A two-helix minibinder against a Sel1 repeat protein

The starting design is a 72-residue minibinder whose two helices lie against the largely helical surface of its target, a Sel1 repeat protein from Leptotrichia, possibly represented here by one domain. All structures and outcomes below come from computation, and none has been measured.

Target sequence: MKKWIYILFASLLLAACSKTDSGYDALEKGLIGILEKKDYEYIMKNINDSAKAGNEDVYGLAYTYLAENGTMFFNKYMKKSKGIAEYYQALLLQQTNGDETQILDLLESATKQGNIKAYYMIGNIYENKLEFTKAQEYLKKGKDAGEIYALYSYEYNKNLMNFYKRIEELNKS

Starting binder sequence: MAADIFRRMIKKRFEKRRDRNIKRFEEMSSGLSPEEREEFLEELMEFLEKQLEMFEEIEEEEEEEEERRRRR

A model of the two together, with the target as the first chain:
């Protein structure tokens, strides 16, 4: 068994022990079931029970366990997970070269439901397209909402934009 | 562990971001001298590396903050 799976297991188990039981018992059973190679049905019953109880950490486990097969699970919890299912479905589509418009729509929906991590992701998408003004708009929203990666990326994005402006100006000479 | 997965995701995005910026730089720098192109490329690579270092520092600060809370 790969060493990183044991490290992932220990980290999630510590989180389960340190929180009130909002679905953490089921999360733990799902994680242990994965490590003990129990049936898919047993594992998914516990993952679903955790999500139904309102647990927010189960989506990261589901993303890791289901990988490219996660779409049905994330669709089930759309608009019921404070934008977390939308966020992970968008990540899944990115990894499988999915439609960018659909990815952005999911991330926008996640922001409207309070998932501030989606601001950084939207900013990244526009930065990768070299649309720096739009990237800065979303990174600023994430910064203002307290999302730490957006906070530090906002000034960096402005510096990258200015870098390309300097090159553009030299080319006009 | 969750931080480790997030760190791997950040590194993967850094590599994609690096490749896109190098490609755009090559397209935009065709009118520059070879010396100018090399100077700007070095600056671009430093920008990209500083972002990765900054994200690694964020993870270290969060680990230190969590440790301090445990002591209370």
């Amino acid at each position: 068994m790969k060493k990183w799976i044991y490290i992932l297991f220990a980290s999630l188990l510590l989180a389960a022990c340190s929180k009130t039981d909002s679905g953490y018992d089921a999360l733990e059973k799902g994680l242990i079931g994965i490590l003990e190679k129990k049936d898919y049905e047993y594992i998914m019953k516990n993952i679903n029970d955790s999500a139904k109880a309102g647990n927010e950490d189960v989506y990261g486990l589901a993303y890791t366990y289901l990988a490219e097969n996660g779409t049905m699970f994330f669709n089930k919890y759309m608009k019921k997970s404070k934008g977390i299912a939308e966020y992970y479905q968008a990540l899944l589509l990115q990894q499988t070269n999915g439609d960018e418009t659909q990815i952005l729509d999911l991330l926008e929906s996640a922001t409207k439901q309070g998932n501030i991590k989606a601001y950084y992701m939207i900013g990244n998408i526009y930065e990768n397209k070299l649309e720096f003004t739009k990237a800065q708009e979303y990174l600023k929203k994430g910064k203002d909402a307290g999302e730490i990666y957006a906070l530090y990326s906002y000034e960096y994005n402005k510096n990258l934009m200015n870098f390309y402006k300097r090159i553009e100006e030299l080319n006009k000479s | 562990m969750a931080a480790d997965i997030f760190r791997r995701m950040i590194k993967k995005r850094f590599e994609k971001r690096r490749d896109r910026n190098i490609k755009r730089f090559e397209e935009m720098s065709s009118g520059l001298s070879p010396e100018e192109r090399e100077e700007f490329l070095e600056e671009l690579m430093e920008f990209l590396e500083k972002q990765l270092e900054m994200f690694e520092e964020i993870e270290e600060e969060e680990e230190e903050e969590e440790e301090r809370r445990r002591r209370r």

The binder's first helix runs past the target's Leu91, Tyr120 and Glu127 toward Tyr164 and Asn171. The second returns along the target's Leu170, Phe163, Tyr156 and Tyr149. Mutations are always in the binder, and the residues they contact are the target's. Each design is compared with the current lead, initially the starting design.

We begin with Leu44Gln + Phe47Leu in the second helix, where Leu44 rests against the target's Phe163 and Phe47 against Tyr156. This design is a poorer predicted binder, and it cannot be placed reliably on the target. A polar amide and a smaller side chain probably cover these rings less well, though their effects cannot be separated.

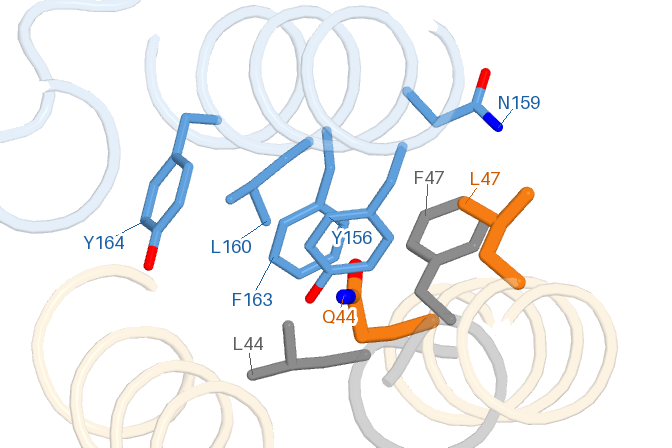
Leu44Gln + Phe47Leu near the target's Tyr156 and Phe163, with old side chains in gray, new ones in orange and target residues in blue. Dashes in these pictures mark polar contacts in a single prediction; a bond that most other predictions lack is treated as absent in the text.

Arg17Lys + Phe55Ile alters both helices. Arg17 forms a salt bridge with the target's Glu127 and leans on Tyr156, while Phe55 touches Tyr149. Predicted binding is about the same, so the lead stays. Lys17 preserves the salt bridge and hydrogen-bonds to Asn124, and Ile55 still meets Tyr149. Retaining charge at one site and hydrophobicity at the other seems sufficient to hold level.

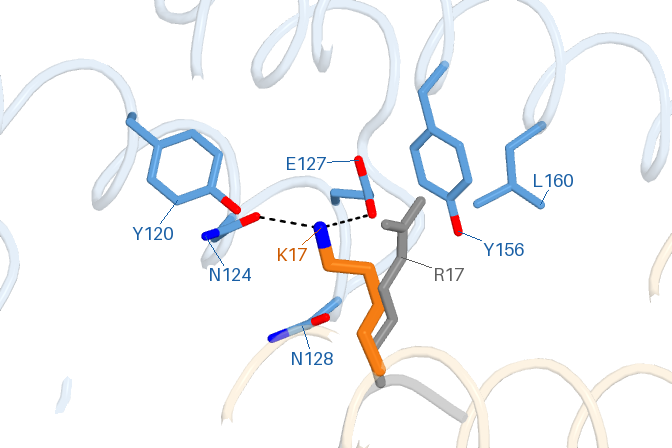
Arg17Lys beside the target's Asn124, Glu127 and Tyr156.

In Phe6Tyr + Met28Gln + Glu43Arg, the original Phe6 contacts the target's Tyr149, and Met28 lies against Tyr164 and Glu168. Glu43 touches Phe163 and pairs with Arg166. The modelled interaction gets weaker, with no dependable binding arrangement. Putting a positive charge beside Arg166 is a plausible cause, but the other mutations could contribute.

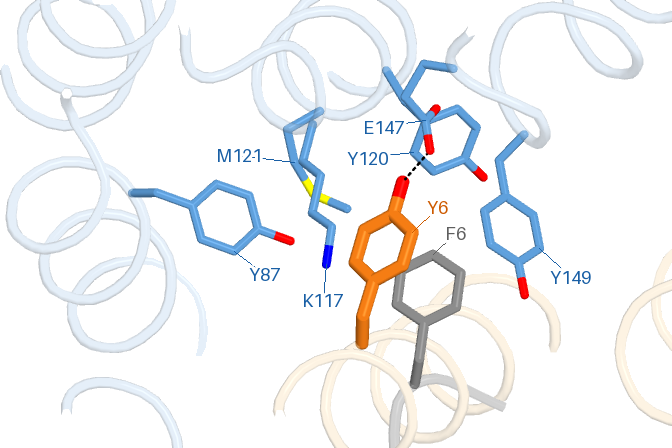
Phe6Tyr among the target's Tyr120, Met121 and Tyr149.

Next comes Arg20Tyr + Phe40Asp. Arg20 lies against the target's Asn128, and Phe40, in the second helix, nestles among Phe163, Arg166, Ile167 and Leu170. The predicted effect is negative, and the binder's position becomes uncertain. Aspartate is short, charged and costly to strip of water, so it probably suits this mostly hydrophobic patch badly, despite the nearby arginine.

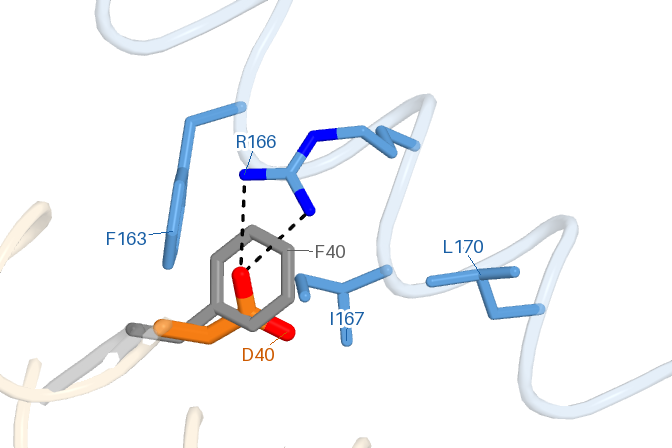
Phe40Asp at the target's Phe163, Arg166, Ile167 and Leu170.

Phe6Ile + Arg17Leu + Phe40Asp changes the same patch, together with the residues facing the target's Tyr149 and Glu127. It is predicted to bind worse, again without a trustworthy placement. The recurrence of Phe40Asp strengthens the suspicion against it, although leucine also cannot make the salt bridge of Arg17.

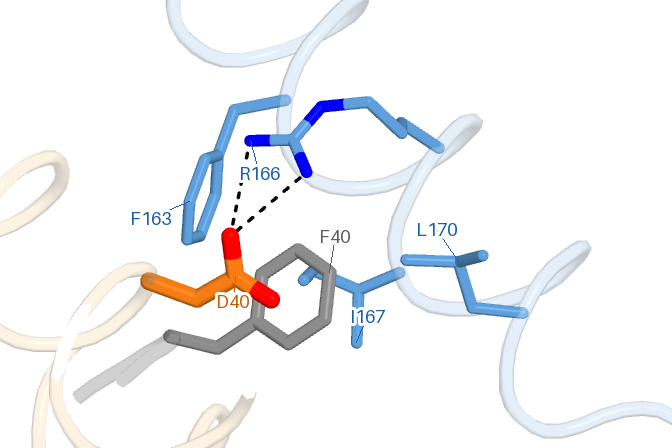
Phe40Asp shown with the target's Phe163, Ile167 and Leu170.

Phe40Met + Phe55Arg replaces the rings that meet the target's Phe163 patch and Tyr149. Predicted binding hardly moves, and the lead is unchanged. Met40 retains Phe163, Arg166 and Leu170 but loses Ile167, while Arg55 finds no lasting partner. Position 40 thus appears to need hydrophobic bulk more than a ring, and position 55 looks permissive.

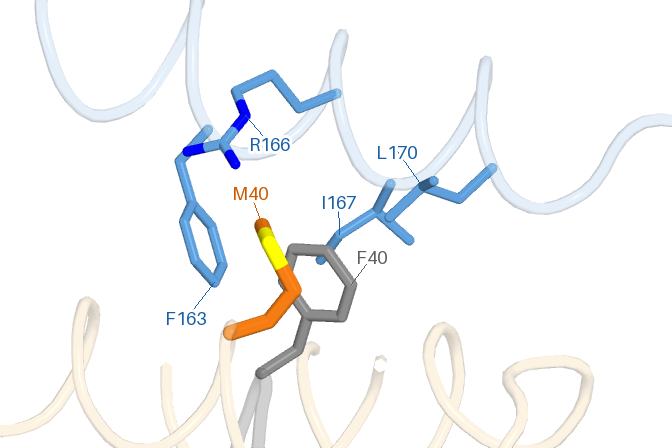
Phe40Met facing the target's Phe163, Arg166, Ile167 and Leu170.

With Ile10Leu + Leu44Glu, the residues replaced touch the target's Tyr120 and Phe163, respectively. This design is predicted to bind more weakly and has no well-defined docked structure. Glu44 is the more drastic change. Like Gln44 earlier, it puts a polar group against an aromatic surface, suggesting that this position prefers a hydrophobe.

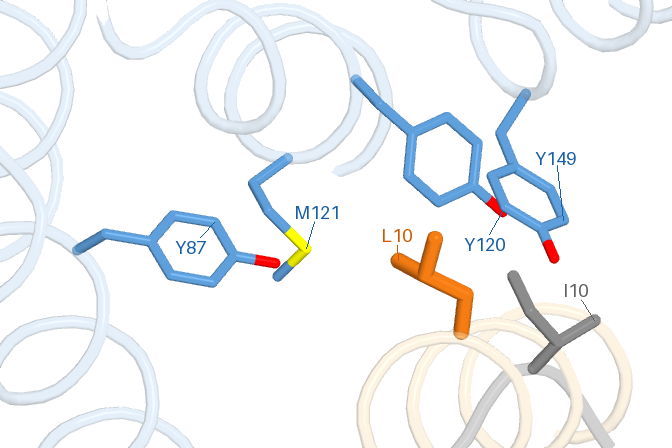
Ile10Leu near the target's Tyr120, Met121 and Tyr149.

Met1Asn + Glu43Arg changes the binder's first residue, which touches the target's Leu8, and the salt-bridge partner of Arg166. The result is a poorer predicted binder whose placement is unresolved. Both designs containing Arg43 have lost ground, consistent with charge repulsion, though neither tests it alone.

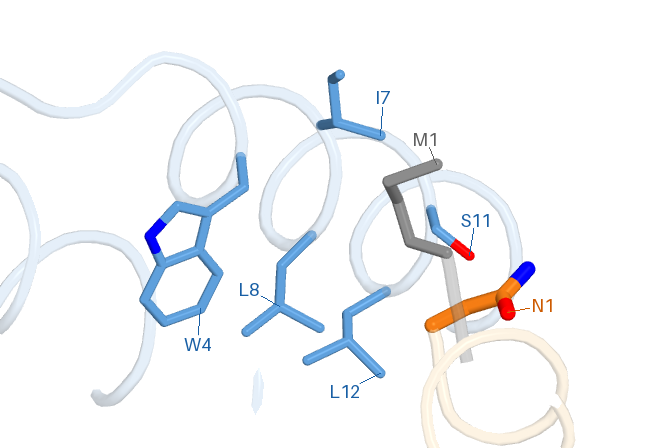
Met1Asn near the target's Trp4, Leu8 and Leu12, with the variant overlaid on the earlier design's pose.

Ile5Leu + Arg17Asn lies within the first helix. Ile5 only grazes the target's Thr64, while Arg17 engages Glu127 and Tyr156. The modelled interaction gets stronger, and this design becomes the current lead. Leu5 settles against Gly60, and Asn17 hydrogen-bonds to Asn124 and Asn128. The salt bridge is evidently dispensable, perhaps because a short amide fits these polar neighbors well, but Leu5 may share the credit.

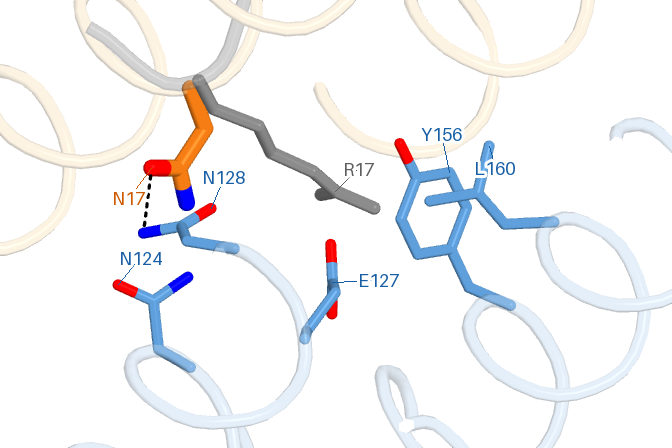
Arg17Asn beside the target's Asn124, Glu127 and Asn128.

Ala2Thr + Asp4His + Leu5Pro concerns the binder's amino terminus. Ala2 brushes the target's Asp57 and Lys117, Asp4 brushes Trp4, and Leu5 sits on Gly60. The predicted effect is roughly neutral, and none is kept. Thr2 now meets Ser11 and Pro5 meets Leu8, while His4 has no consistent contact. This end seems adaptable, and proline generally disturbs a helix least near its start.

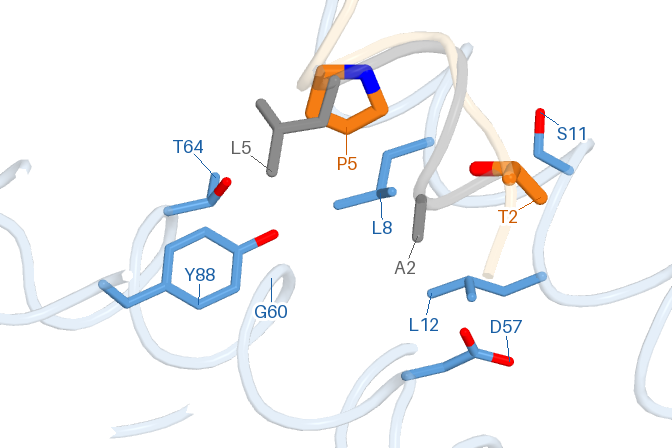
Ala2Thr + Leu5Pro near the target's Leu8, Ser11 and Gly60.

In Arg13Gln + Glu36Leu, the outgoing Arg13 hydrogen-bonds to the target's Gln94 and Asn124 and lies against Met121. Glu36 scarcely reaches Leu170. The design is predicted to bind more tightly and takes over as lead. Yet Gln13 only skims Gln94, Tyr120 and Asn124, and Leu36 has no regular partner. The binder's Asn21 gains contact with Leu160, but the contacts offer little explanation.

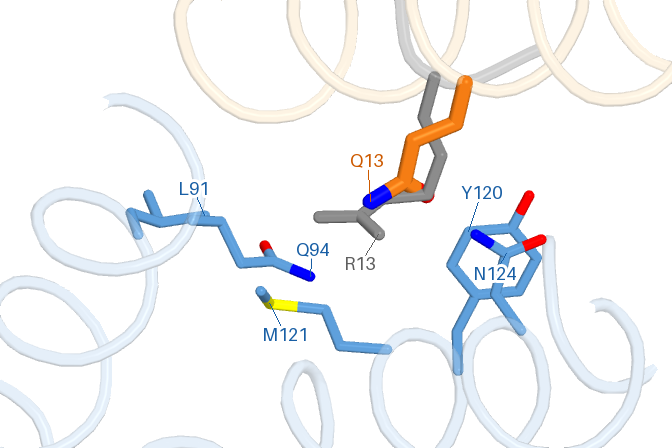
Arg13Gln among the target's Gln94, Tyr120, Met121 and Asn124.

Arg7Trp + Ile10Leu + Gln13Leu follows one side of the first helix. Arg7 lightly touches the target's Tyr149, Ile10 rests on Tyr120 and Tyr149, and Gln13 skims Gln94, Tyr120 and Asn124. The predicted effect is negative. Trp7 makes no lasting contact, Leu10 keeps the same partners and Leu13 meets Met121, while the binder's Phe6 loses Lys117 and Glu147. Leucine may suit the polar surroundings of position 13 poorly, though the cause is not isolated.

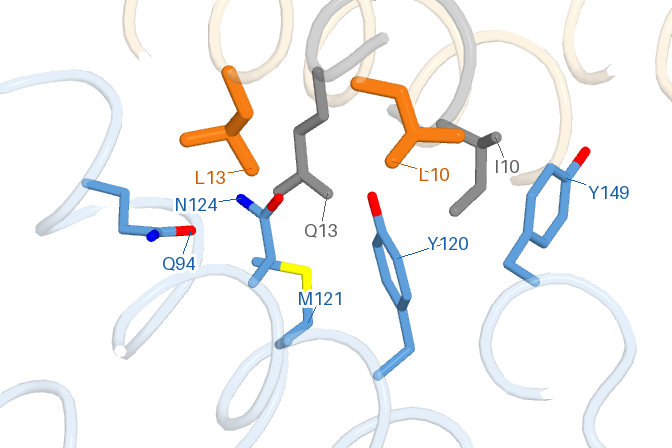
Ile10Leu + Gln13Leu near the target's Tyr120, Met121, Asn124 and Tyr149.

Now consider Ala3Phe + Leu5Asn + Gln51Arg. Ala3 grazes the target's Lys117, Leu5 contacts Trp4, Gly60 and Tyr88, and Gln51 lies on Tyr156. This is a far better predicted binder and the new lead. Arg51 keeps Tyr156 while adding a salt bridge to Glu127 and a hydrogen bond to Ser153. Asn5 makes a backbone hydrogen bond with Gln95, and Phe3 has no stable contact. Arginine is the likeliest contributor, since its long chain can lie along the ring while its charged tip reaches the glutamate formerly paired with the binder's Arg17.

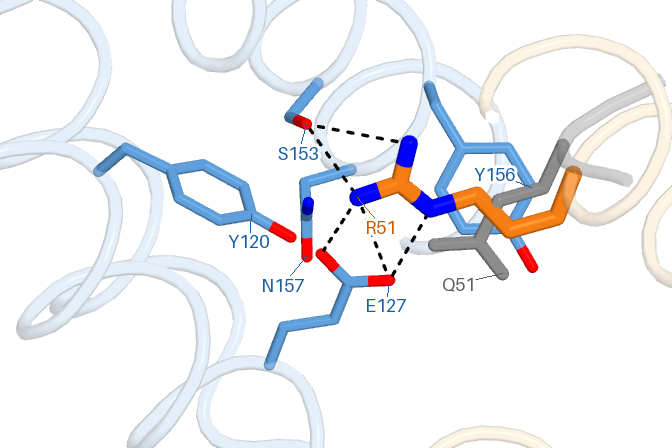
Gln51Arg with the target's Glu127, Ser153 and Tyr156, the old binder overlaid on the new pose.

Glu39Arg + Glu59Leu + Glu62Asp changes acidic residues in the second helix. Glu39 and Glu59 have no regular partners, and Glu62 just reaches the target's Ile148 and Tyr149. The design is predicted to bind better, so all three are carried forward. Leu59 now rests on Tyr149, while Asp62 contacts Ile148 and hydrogen-bonds to Tyr149. Arg39 remains unengaged. The gain plausibly comes from serving both the tyrosine's ring and its hydrogen-bonding capacity.

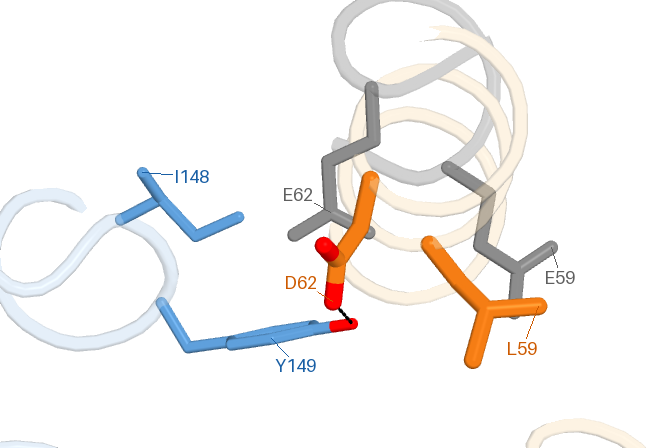
Glu59Leu + Glu62Asp beside the target's Ile148 and Tyr149.

Ile10Val + Met28Lys + Phe47Ile alters three hydrophobes. In the current lead, Ile10 touches the target's Met121, Met28 covers Tyr164 and Glu168, and Phe47 contacts Tyr156, Asn159, Leu160 and Phe163. The modelled interaction gets much weaker. Val10 merely brushes Tyr120, Lys28 retains only the backbone hydrogen bond to Asn171, and Ile47 loses Asn159. Reduced packing is the likely cost, and Lys28 forms no compensating salt bridge with Glu168.

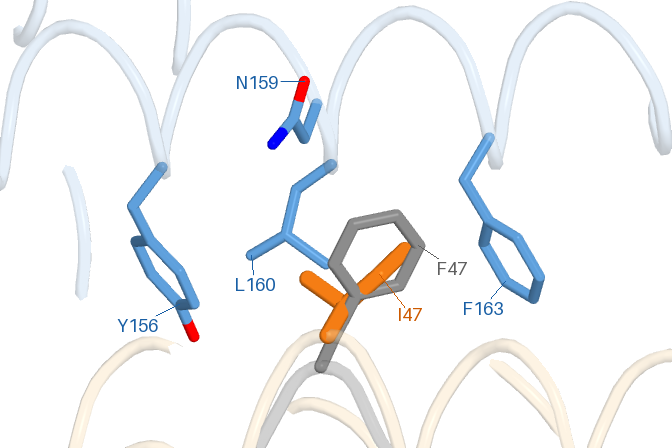
Phe47Ile at the target's Tyr156, Asn159, Leu160 and Phe163, the old binder overlaid on the new pose.

Asn5Leu + Asn17Ile + Leu59Phe comes next. Asn5 contacts the target's Tyr63 and Gln95, Asn17 hydrogen-bonds to the Glu127 backbone and touches Asn128, and Leu59 lies on Tyr149. This design is predicted to bind far worse, with no reliable placement. Isoleucine cannot supply side-chain hydrogen bonds, which fits the earlier decline with Leu17 and the tolerance of Lys17. The other mutations may also matter.

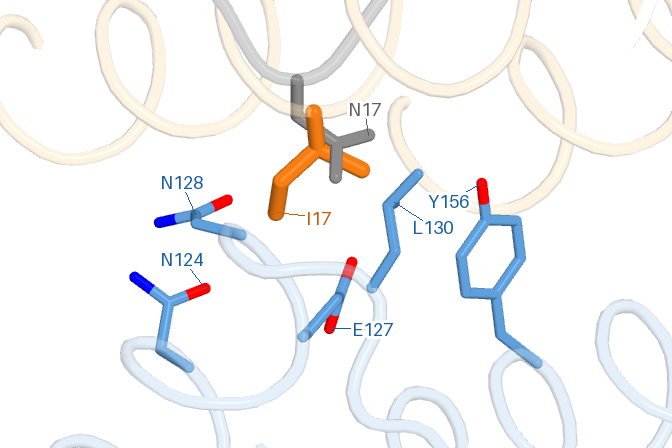
Asn17Ile near the target's Asn124, Glu127 and Asn128, with the variant overlaid on the earlier design's pose.

Phe47Ile + Arg70Met changes the ring between the target's Tyr156 and Phe163, along with a tail residue that has no steady partner. Predicted binding is essentially unchanged, and the lead stays. Ile47 keeps Tyr156, Leu160 and Phe163, and Met70 touches Asp57. Unless Met70 hides a cost, the earlier large loss involving Phe47Ile probably arose from Ile10Val, Met28Lys or both.

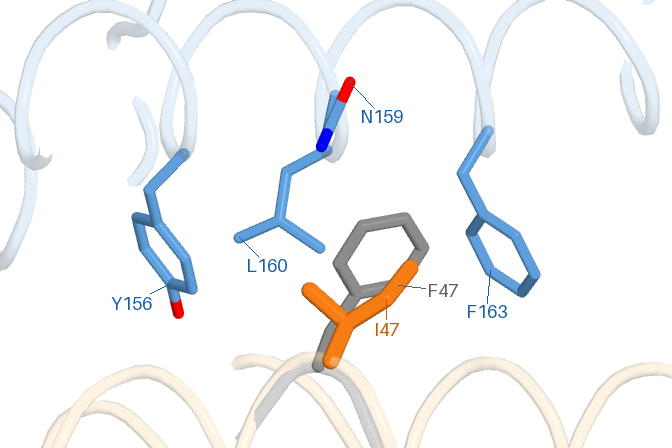
Phe47Ile shown against the target's Tyr156, Leu160 and Phe163.

Met9His + Met28Asn replaces two methionines in the first helix. Met9 spans the target's Leu91, Gln94 and Gln95, and Met28 lies on Tyr164 and Glu168. The predicted effect is strongly negative. His9 hydrogen-bonds to Gln94 but loses Leu91 and Gln95, while Asn28 keeps only the backbone bond to Asn171. The binder's Gln13 also loses its hydrogen bond to Asn124. A new polar contact apparently cannot replace the packing of these long, flexible side chains.

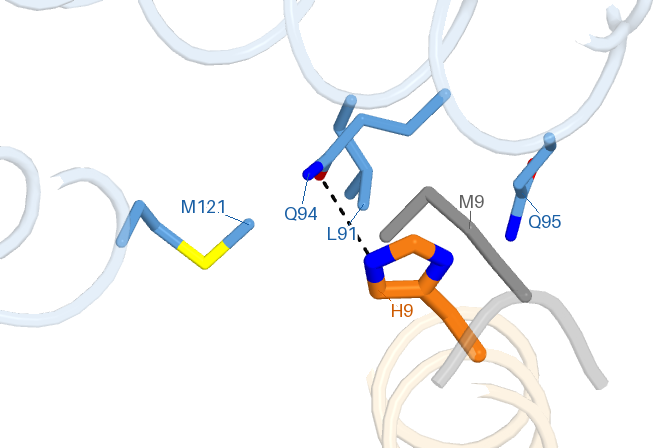
Met9His among the target's Leu91, Gln94 and Gln95.

The best design overall is the lead established by Glu39Arg + Glu59Leu + Glu62Asp. It is a far better predicted binder than the start, with a confidently modelled interface, and carries Ala3Phe + Ile5Asn + Arg13Gln + Arg17Asn + Glu36Leu + Glu39Arg + Gln51Arg + Glu59Leu + Glu62Asp.

Final binder sequence: MAFDNFRRMIKKQFEKNRDRNIKRFEEMSSGLSPELRERFLEELMEFLEKRLEMFEEILEEDEEEEERRRRR

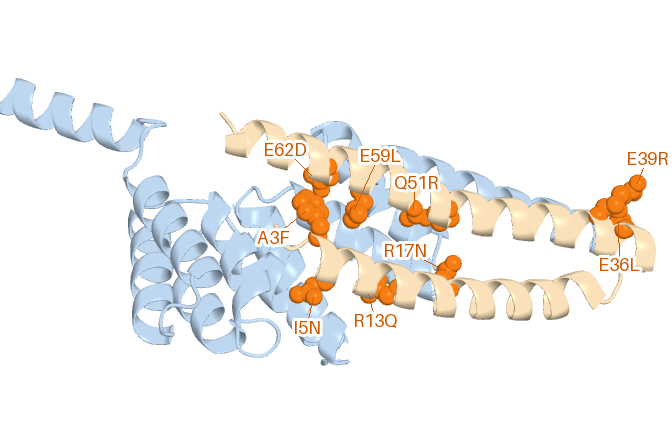
The final complex, with the target in pale blue, the binder in pale orange and side chains that differ from the start as orange spheres.

The predictions favor a binder that covers the target's hydrophobic ridge, from Tyr156 through Phe163 and Tyr164 to Leu170, using binder positions 25, 28, 40, 44 and 47. Methionine seems acceptable at 40 and isoleucine at 47, whereas every design replacing Met28 with a polar residue fares worse. The binder's Met9 and Ile10 also appear worth keeping against the target's Leu91 and Met121.

Around the target's Asn124, Glu127 and Asn128, the predictions favor amides at binder positions 13 and 17 and arginine at 51. They also support glutamate at 43 opposite the target's Arg166, and leucine at 59 with aspartate at 62 against its Tyr149. The changes to avoid are polar or charged residues at binder positions 28, 40 and 44, hydrophobes at 13 and 17, and a positive charge at 43. Because the mutations were made in groups, these preferences remain inferences.